Scientist: Our target is a SUKH-4 family immunity protein from Streptomyces, or possibly one domain of it. The binder is a nanobody, and both chains are numbered sequentially.
Target sequence: MDSASGRNLIRFGIFGLGSSMYFDEASREVLYGRNPQDVELVNTSLSAFTQCVVRLGEIFPFYDEEADVDEWEAGAQGVEDVIREVDLDAYREGAYWYEFRWDVSMGDFRE
Starting nanobody: QVQLVESGGGLVQPGRSLRLSCAASGYTRDNPGMAWYRQAPGKQRELVASISSKGRTNYADSVKGRFTISRDNGKNTVYLQMNSLKPEDTAVYYCNVYRRSYWGQGTQVTVSS

Folding the sequences together gives this model.
């Protein structure tokens, strides 16, 4: 249990080069970041996070290996629609799913 | 707080080259997709070139073959090599993390005989 900045954060996932997924016991939010002091919102609840992951898993892969820019954008819009439907308050500039949606539009998620 | 600093602009004659640089700081994610945009007077800002975290590039049709986007891996620094410049390339050039709404001051590129 990581307790930084007066928050009780439970680390439950490691991604990329040192980034982690956290659960905040007080706010019940799911967070992402390099360390407990440098985190961004993922979802407003663990339930919303689980729904987002499940729903996105149902539409993955977001596009084929041969997809063009328009198909990348269509896949990214599909991601955005899911997040906004499940947890609208979590979808905002600087937050995890917002950044993810735009990464999807750049063609890197064909796997 | 994300800060974007563009540099390398200037006044050049048609047919010449310029290289723009961009430093982004304060961004929390490693190696985000980056892009260059430009805005000519009285026009809307338009995407010029983009580069994904894995290095996949994309270009507006008007600059294909003339402009090259590149980046320093593991850093939030991006470059735009602009060759064979034309008067229609005159604009303020901005870099950004791809499709984000915060902007720096940009760097002016003026192509005039």
What does the site look like?

Colleague: It's mostly helical and rich in acid. The target's E40, E80, E93, E99, D103 and D108 offer negative charge, W72, W102 and M106 offer greasy surface, and R34 and R110 add some positive charge. In the starting model, the binder's CDR1 meets E99, D103 and R34, CDR2 sits around D108 and G107, and CDR3 covers E99, W102, M106 and E93.

Scientist: How far can we trust the verdicts?

Colleague: They're all computed. A structure prediction model scores each interface, and no assay is involved, so real binding is unknown.

Scientist: The starting design is the first template. Take R100->Y in CDR3. Is that swap likely to be harmful to binding?

Colleague: Yes, the prediction is that it's very harmful, so the template stays. The binder's R100 packs against the target's E99 and forms a salt bridge with it. Y100 has no reliable modelled position. Tyrosine carries no positive charge to pair with E99, which probably matters.

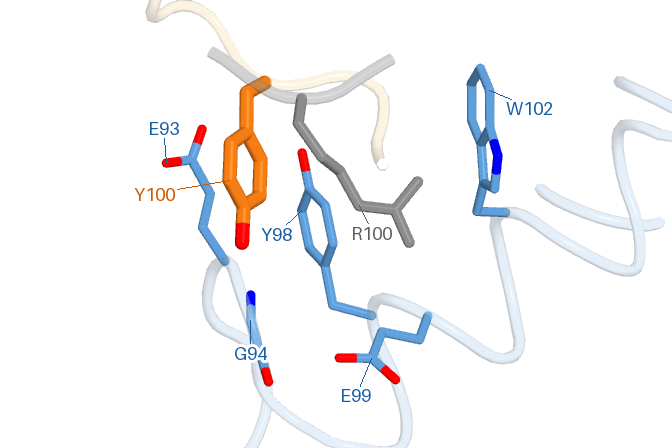
R100->Y, with the old side chain in gray, the new one in orange and target residues including E93, E99 and W102 in blue. In every panel, a dashed line is a polar contact in that particular model; only those that persist from model to model count as bonds in the text.

Scientist: Next is a double variant in CDR3, V97->Y with Y98->F. Does predicted binding rise?

Colleague: No, it falls, and the template is kept. V97 makes only slight contact with the target's E99, while the binder's Y98 packs on M106. Neither replacement is placed reliably, so the model can't say which swap does the damage.

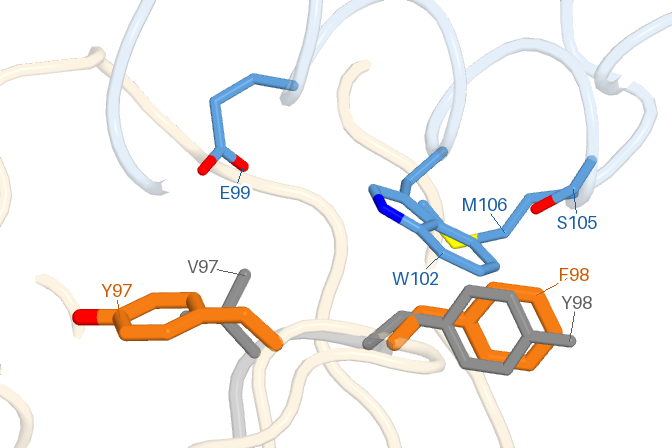
Y98->F and V97->Y near the target's E99, W102, S105 and M106.

Scientist: Now two swaps in CDR1, Y27->R and G33->D. Is the effect on predicted affinity positive, negative or null?

Colleague: Strongly negative, so we keep the template. Y27 hydrogen-bonds to the target's E99 and packs on it, and G33 lightly touches D103 and M106. Both new residues lack a dependable pose. D33 would put negative charge near D103, a plausible problem, but the pair can't be separated.

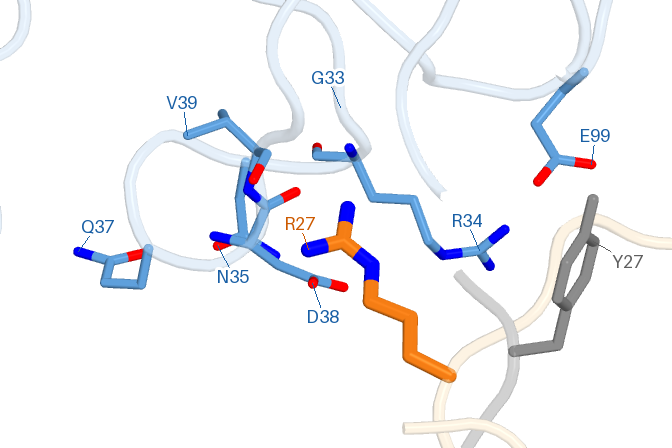
Y27->R, laid onto the earlier design's pose, near the target's R34, D38 and E99.

Scientist: Then K54->Q in CDR2 with Y102->N in CDR3. Does this variant reduce the binder's predicted affinity?

Colleague: No, it raises it by a large margin, and both swaps go into the template. Q54 keeps the backbone hydrogen bond to the target's D108 and the packing there, but loses the lysine side chain's bond to D108's backbone. Position 102 grazes E93 before and after.

The whole pose shifts. S50 now packs on M106, N58 on W72, and the binder's Y98 on E99 instead of M106. R29 loses its packing on E99, and R100 loses its salt bridge there. The contacts don't show which swap deserves the credit.

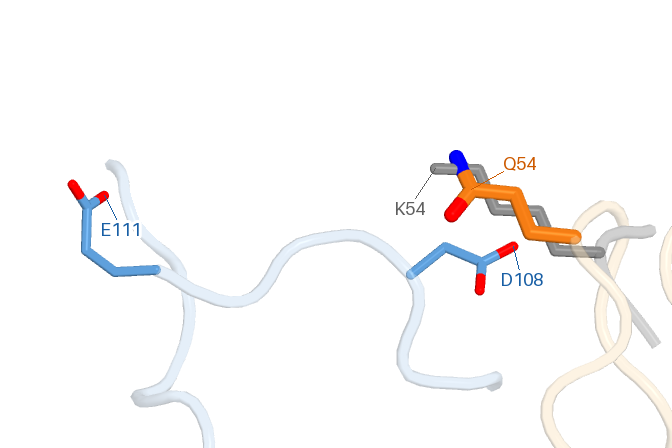
K54->Q beside the target's D108 and E111.

Scientist: With that template, try Y98->F alone. Is it likely to be harmful to binding?

Colleague: Yes, very harmful by prediction; the template is unchanged. The binder's Y98 packs on the target's E99, W102 and D103, but F98 holds only W102. R29 gains contacts with E99 and D103, and R100 regains its salt bridge with E99, yet the prediction still drops. The swap removes just a hydroxyl, so that polar group probably matters beside the two acids.

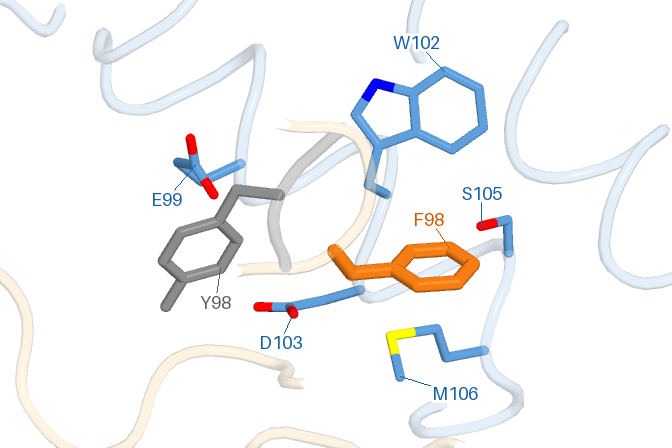
Y98->F near the target's E99, W102, D103 and M106.

Scientist: What about Y27->G together with Y98->R? Does predicted binding go up?

Colleague: No, it falls a long way, and the template stands. In this pose neither Y27 nor G27 has a steady target contact. R98 forms salt bridges with the target's E40 and E99, and R99 gains one with E80, but position 98 no longer packs on W102 or D103. Perhaps extra charge pairs don't replace an aromatic ring against W102, though the two swaps came together.

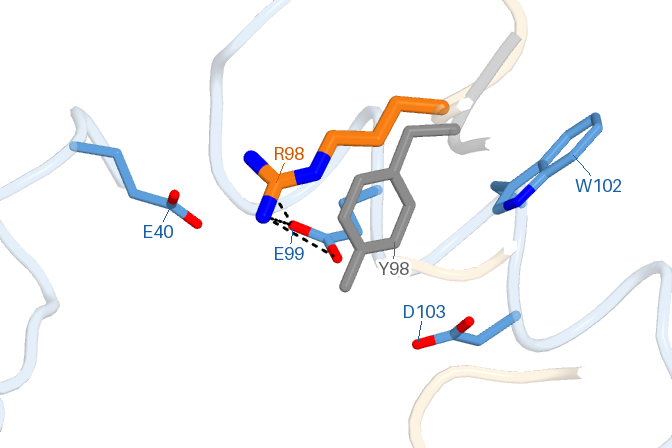
Y98->R near the target's E40, E99, W102 and D103.

Scientist: Back to CDR2, with R56->K. Positive, negative or null for predicted affinity?

Colleague: Positive, by a clear step, so K56 joins the template. R56 hydrogen-bonds to the backbone of the target's G107 and packs on G107 and R110. K56 gives up that bond and packs on W72 and G107 instead. Both are positive and sit near R110, so charge doesn't separate them; the new contact with W72 may help.

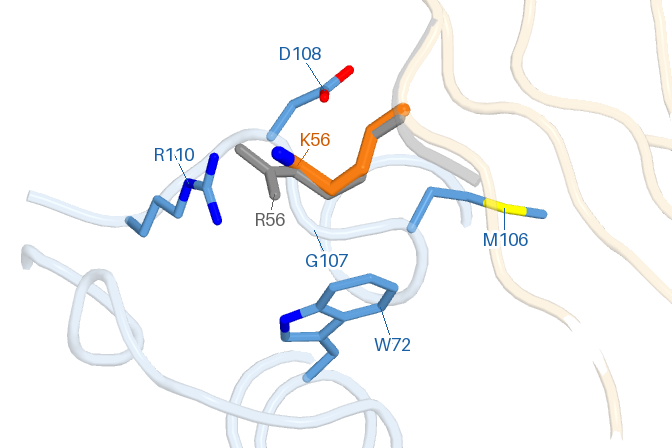
R56->K near the target's W72, G107, D108 and R110.

Scientist: Still in CDR2, I51->M. Does it reduce the binder's predicted affinity?

Colleague: Yes, heavily, and the template stays. I51 makes only marginal contact with the target's M106, and M51 has no trustworthy pose. So little is lost at the interface that the contacts don't explain the size of the drop.

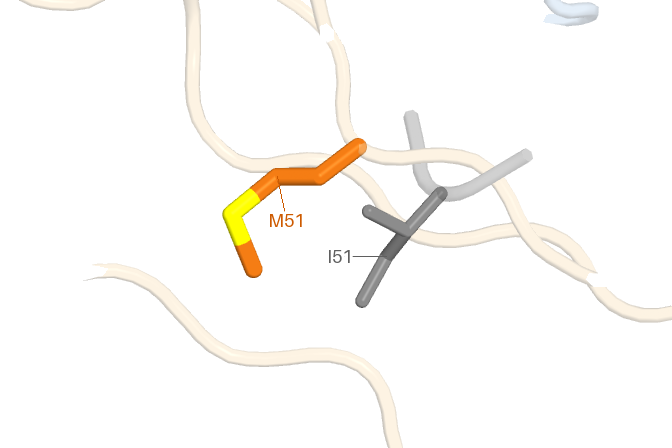
I51->M in CDR2, with no target residue close enough to be drawn.

Scientist: Consider A35->M in CDR1 with Y98->N in CDR3. Is this pair likely to be harmful to binding?

Colleague: Yes, the model expects serious harm, so neither is adopted. A35 packs on the target's W102, while M35 moves to M106. N98 still packs on E99 and W102 and adds a hydrogen bond to E99. Around them, though, R29 loses its salt bridge with E99, G33 its backbone hydrogen bond to W102, and S50 its packing on M106. The bulkier M35 may disturb these neighbours, but N98 could share the blame.

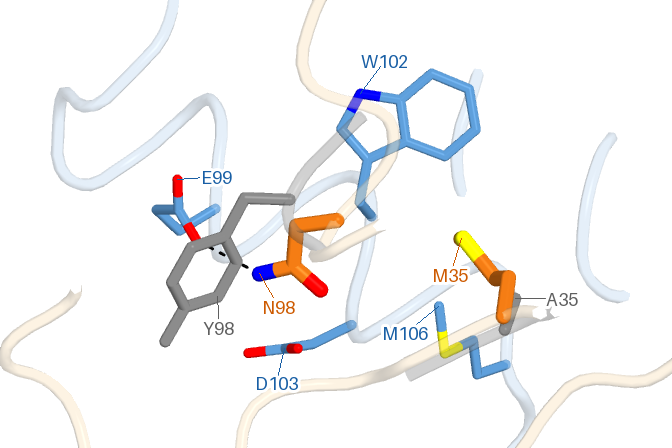
Y98->N and A35->M near the target's E99, W102, D103 and M106.

Scientist: Another pair, both in CDR1: T28->S and A35->F. Does predicted binding rise?

Colleague: No, it falls, and the template remains. Locally there's more contact: S28 hydrogen-bonds to the target's R34 and D38, and F35 packs on W102 and M106. Y27 also picks up E99. But G33 loses its backbone bond to W102, N58 its packing on V69, and R99 its packing on the target's Y98. A large ring at 35 could be forcing that trade, though S28 isn't ruled out.

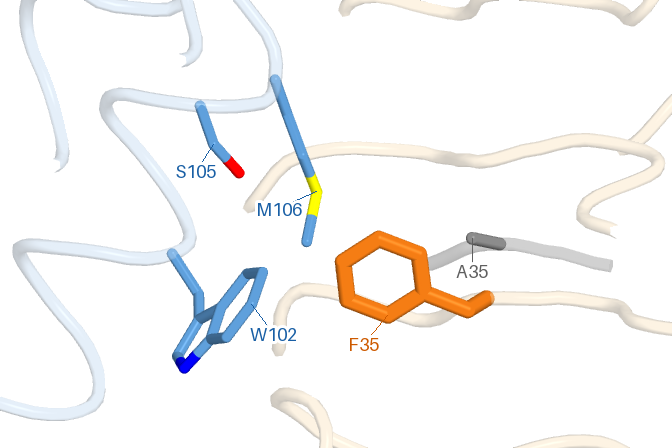
A35->F near the target's W102, S105 and M106.

Scientist: Now R99->D alone. What's the effect on predicted affinity: positive, negative or null?

Colleague: Negative, and large; R99 stays. It forms a salt bridge with the target's E80, makes a backbone hydrogen bond to the target's Y98, and packs on Y98 and W102. D99 only brushes W102. In CDR2, S52 loses M106, Q54 its backbone bond to D108, and N58 its packing on V69. The likely reason is charge: aspartate can't pair with E80 and would tend to repel it.

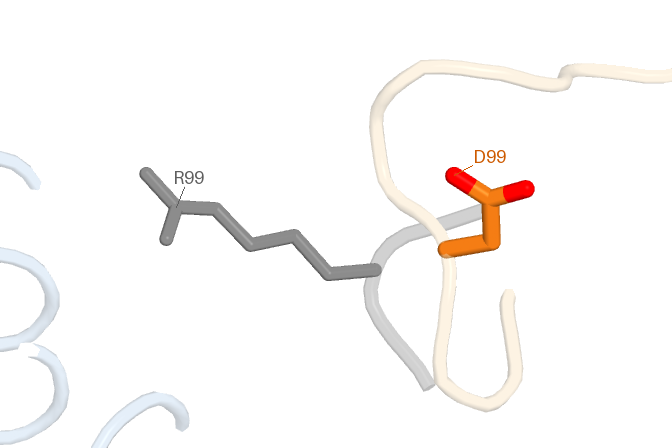
R99->D, with the old binder laid onto the new pose and no target residue close enough to be drawn.

Scientist: And S52->N? Does it reduce the binder's predicted affinity?

Colleague: Yes, plainly, so S52 is retained. Serine packs on the target's M106 and hydrogen-bonds to D108. N52 keeps both contacts, and its side chain adds a bond to M106's backbone. However, Q54 loses its contacts with D108, and R29 loses its salt bridge with E99. The larger side chain may gain locally at its neighbours' expense.

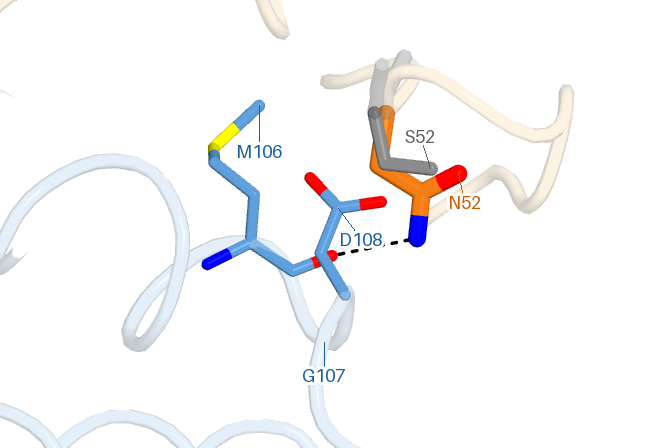
S52->N near the target's M106, G107 and D108.

Scientist: Next, T28->R with R99->P. Is the pair likely to be harmful?

Colleague: Yes, highly harmful in the prediction; the template holds. T28 barely meets the target's R34, whereas R99 has the E80 salt bridge and the contacts with the target's Y98 and W102. Neither new residue is confidently placed. Proline can't supply the lost charge, which fits the R99->D result, but R28 may contribute too.

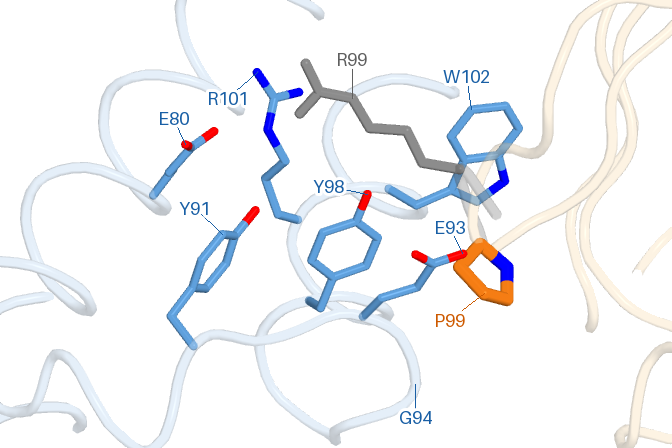
R99->P near the target's E80, E93, Y98 and W102.

Scientist: A conservative one: D30->E in CDR1. Does predicted binding rise?

Colleague: No, it stays about level, and the template keeps D30. The aspartate forms a salt bridge with the target's R34. E30 has the same charge on a longer side chain, but it drops that bridge and just grazes L17. The R34 contact probably contributes little to this prediction.

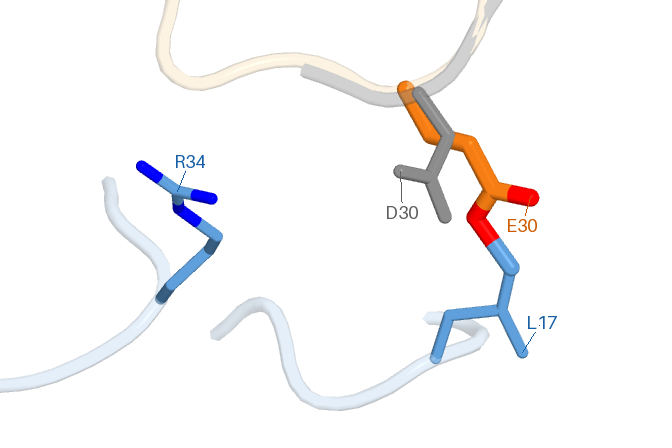
D30->E near the target's L17 and R34.

Scientist: Two CDR3 swaps, then: Y98->W and S101->D. Positive, negative or null for predicted affinity?

Colleague: Strongly negative, so both are dropped. The binder's Y98 packs on the target's E99 and W102, and S101 hydrogen-bonds to E93 through backbone and side chain. The variant has no dependable pose at either position. D101 would bring negative charge towards E93, a likely penalty, but W98 can't be cleared.

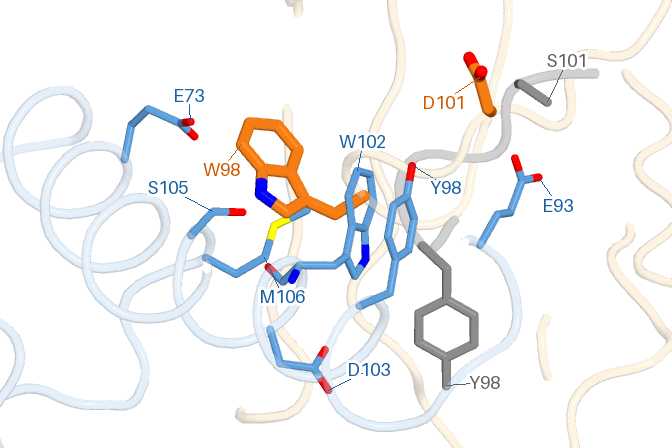
Y98->W and S101->D, laid onto the earlier design's pose, near the target's E93, W102 and M106.

Scientist: How about A35->V with N96->F? Does the variant reduce predicted affinity?

Colleague: Yes, by a lot, and the template is untouched. A35 packs on the target's W102, which N96 scarcely reaches. Neither replacement settles into a reliable pose. Both are larger than what they replace, so crowding is possible, but the pair hides which one matters.

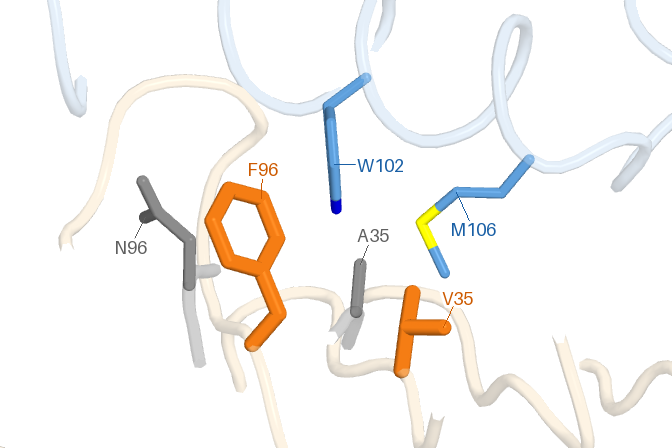
A35->V and N96->F near the target's W102 and M106.

Scientist: Then N58->I in CDR2 with Y98->M in CDR3. Harmful to binding, or not?

Colleague: Harmful, and severely so by prediction; we stay with the template. Oddly, the direct contacts survive: I58 still packs on the target's V69 and W72, and M98 on E99 and W102. The losses are elsewhere, with G33 missing its bond to W102, S50 its packing on M106, and R99 its packing on the target's Y98. The local contacts alone don't explain the drop.

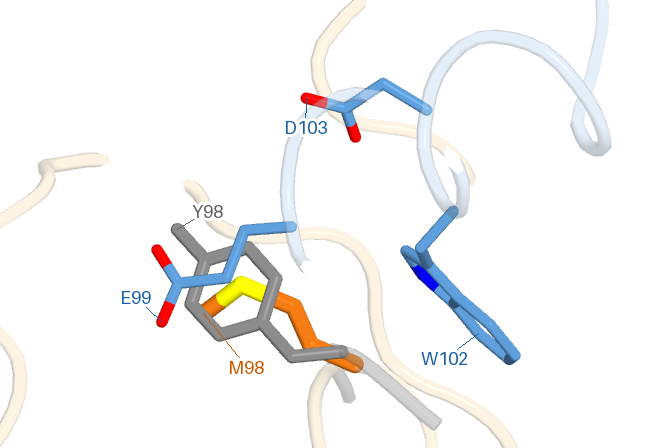
Y98->M near the target's E99, W102 and D103.

Scientist: G33->F on its own. Does predicted binding increase?

Colleague: No, it drops sharply, and G33 stays. Its backbone hydrogen-bonds to the target's W102, and F33 has no reliable pose. Glycine has no side chain, so a bulky ring here probably interferes with that close approach.

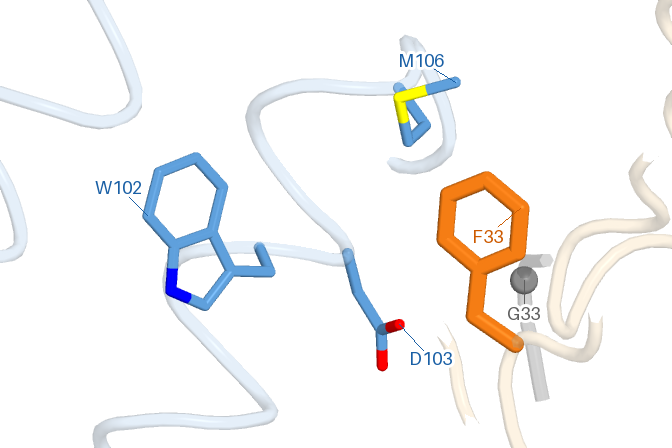
G33->F near the target's W102, D103 and M106.

Scientist: And S53->Y in CDR2 with Y98->L in CDR3: positive, negative or null?

Colleague: Negative again, by a wide margin, and the template is kept. S53 makes a backbone hydrogen bond to the target's D108, and the binder's Y98 packs on E99 and W102. Neither new side chain is placed with confidence. Leucine lacks tyrosine's ring and hydroxyl, a plausible loss, but Y53 may also hurt.

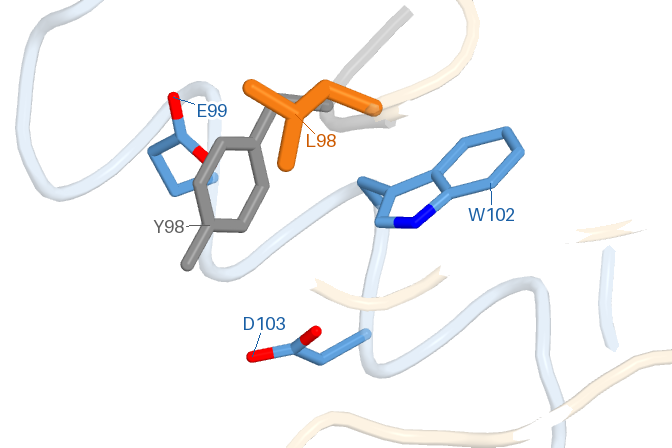
Y98->L near the target's E99, W102 and D103.

Scientist: So where does that leave the design?

Colleague: The overall best is the start plus K54->Q, Y102->N and R56->K, predicted to be far better than the original.
Final nanobody: QVQLVESGGGLVQPGRSLRLSCAASGYTRDNPGMAWYRQAPGKQRELVASISSQGKTNYADSVKGRFTISRDNGKNTVYLQMNSLKPEDTAVYYCNVYRRSNWGQGTQVTVSS

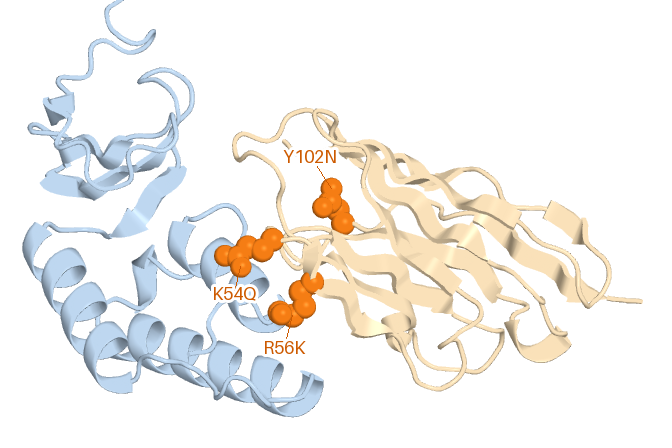
The whole final complex, with the target in pale blue, the binder in pale orange and the side chains that differ from the start as orange spheres.

Scientist: What does this target want from a binder, then?

Colleague: The predictions favor a tyrosine at 98, against the target's E99 and W102. Losing only its hydroxyl is costly, and no variant with another residue there does better, though most carry a second swap. They also favor arginine at 99, facing E80; aspartate fails there alone. R29 reaches E40 and E99, but it's never swapped, so its importance is untested. R100->Y fails in the first template, yet R100's bridge to E99 is absent from the final model, so its present role is unclear.

Near W102, keep 33 and 35 small. Phenylalanine at 33 fails alone; the evidence at 35 comes only from pairs. Around D108 and M106, small polar residues suit 52 and 53, though the case at 53 is also confounded. Keep I51, even without a clear contact-based reason.

Lysine is favored over arginine at 56, beside W72 and G107. Q54 and N102 are favored only as a pair. Position 30 accepts either acid, and S101 looks well matched to E93. Above all, avoid adding negative charge opposite the target's acids or bulk where the binder sits close, and don't assume that an extra contact means a better predicted binder.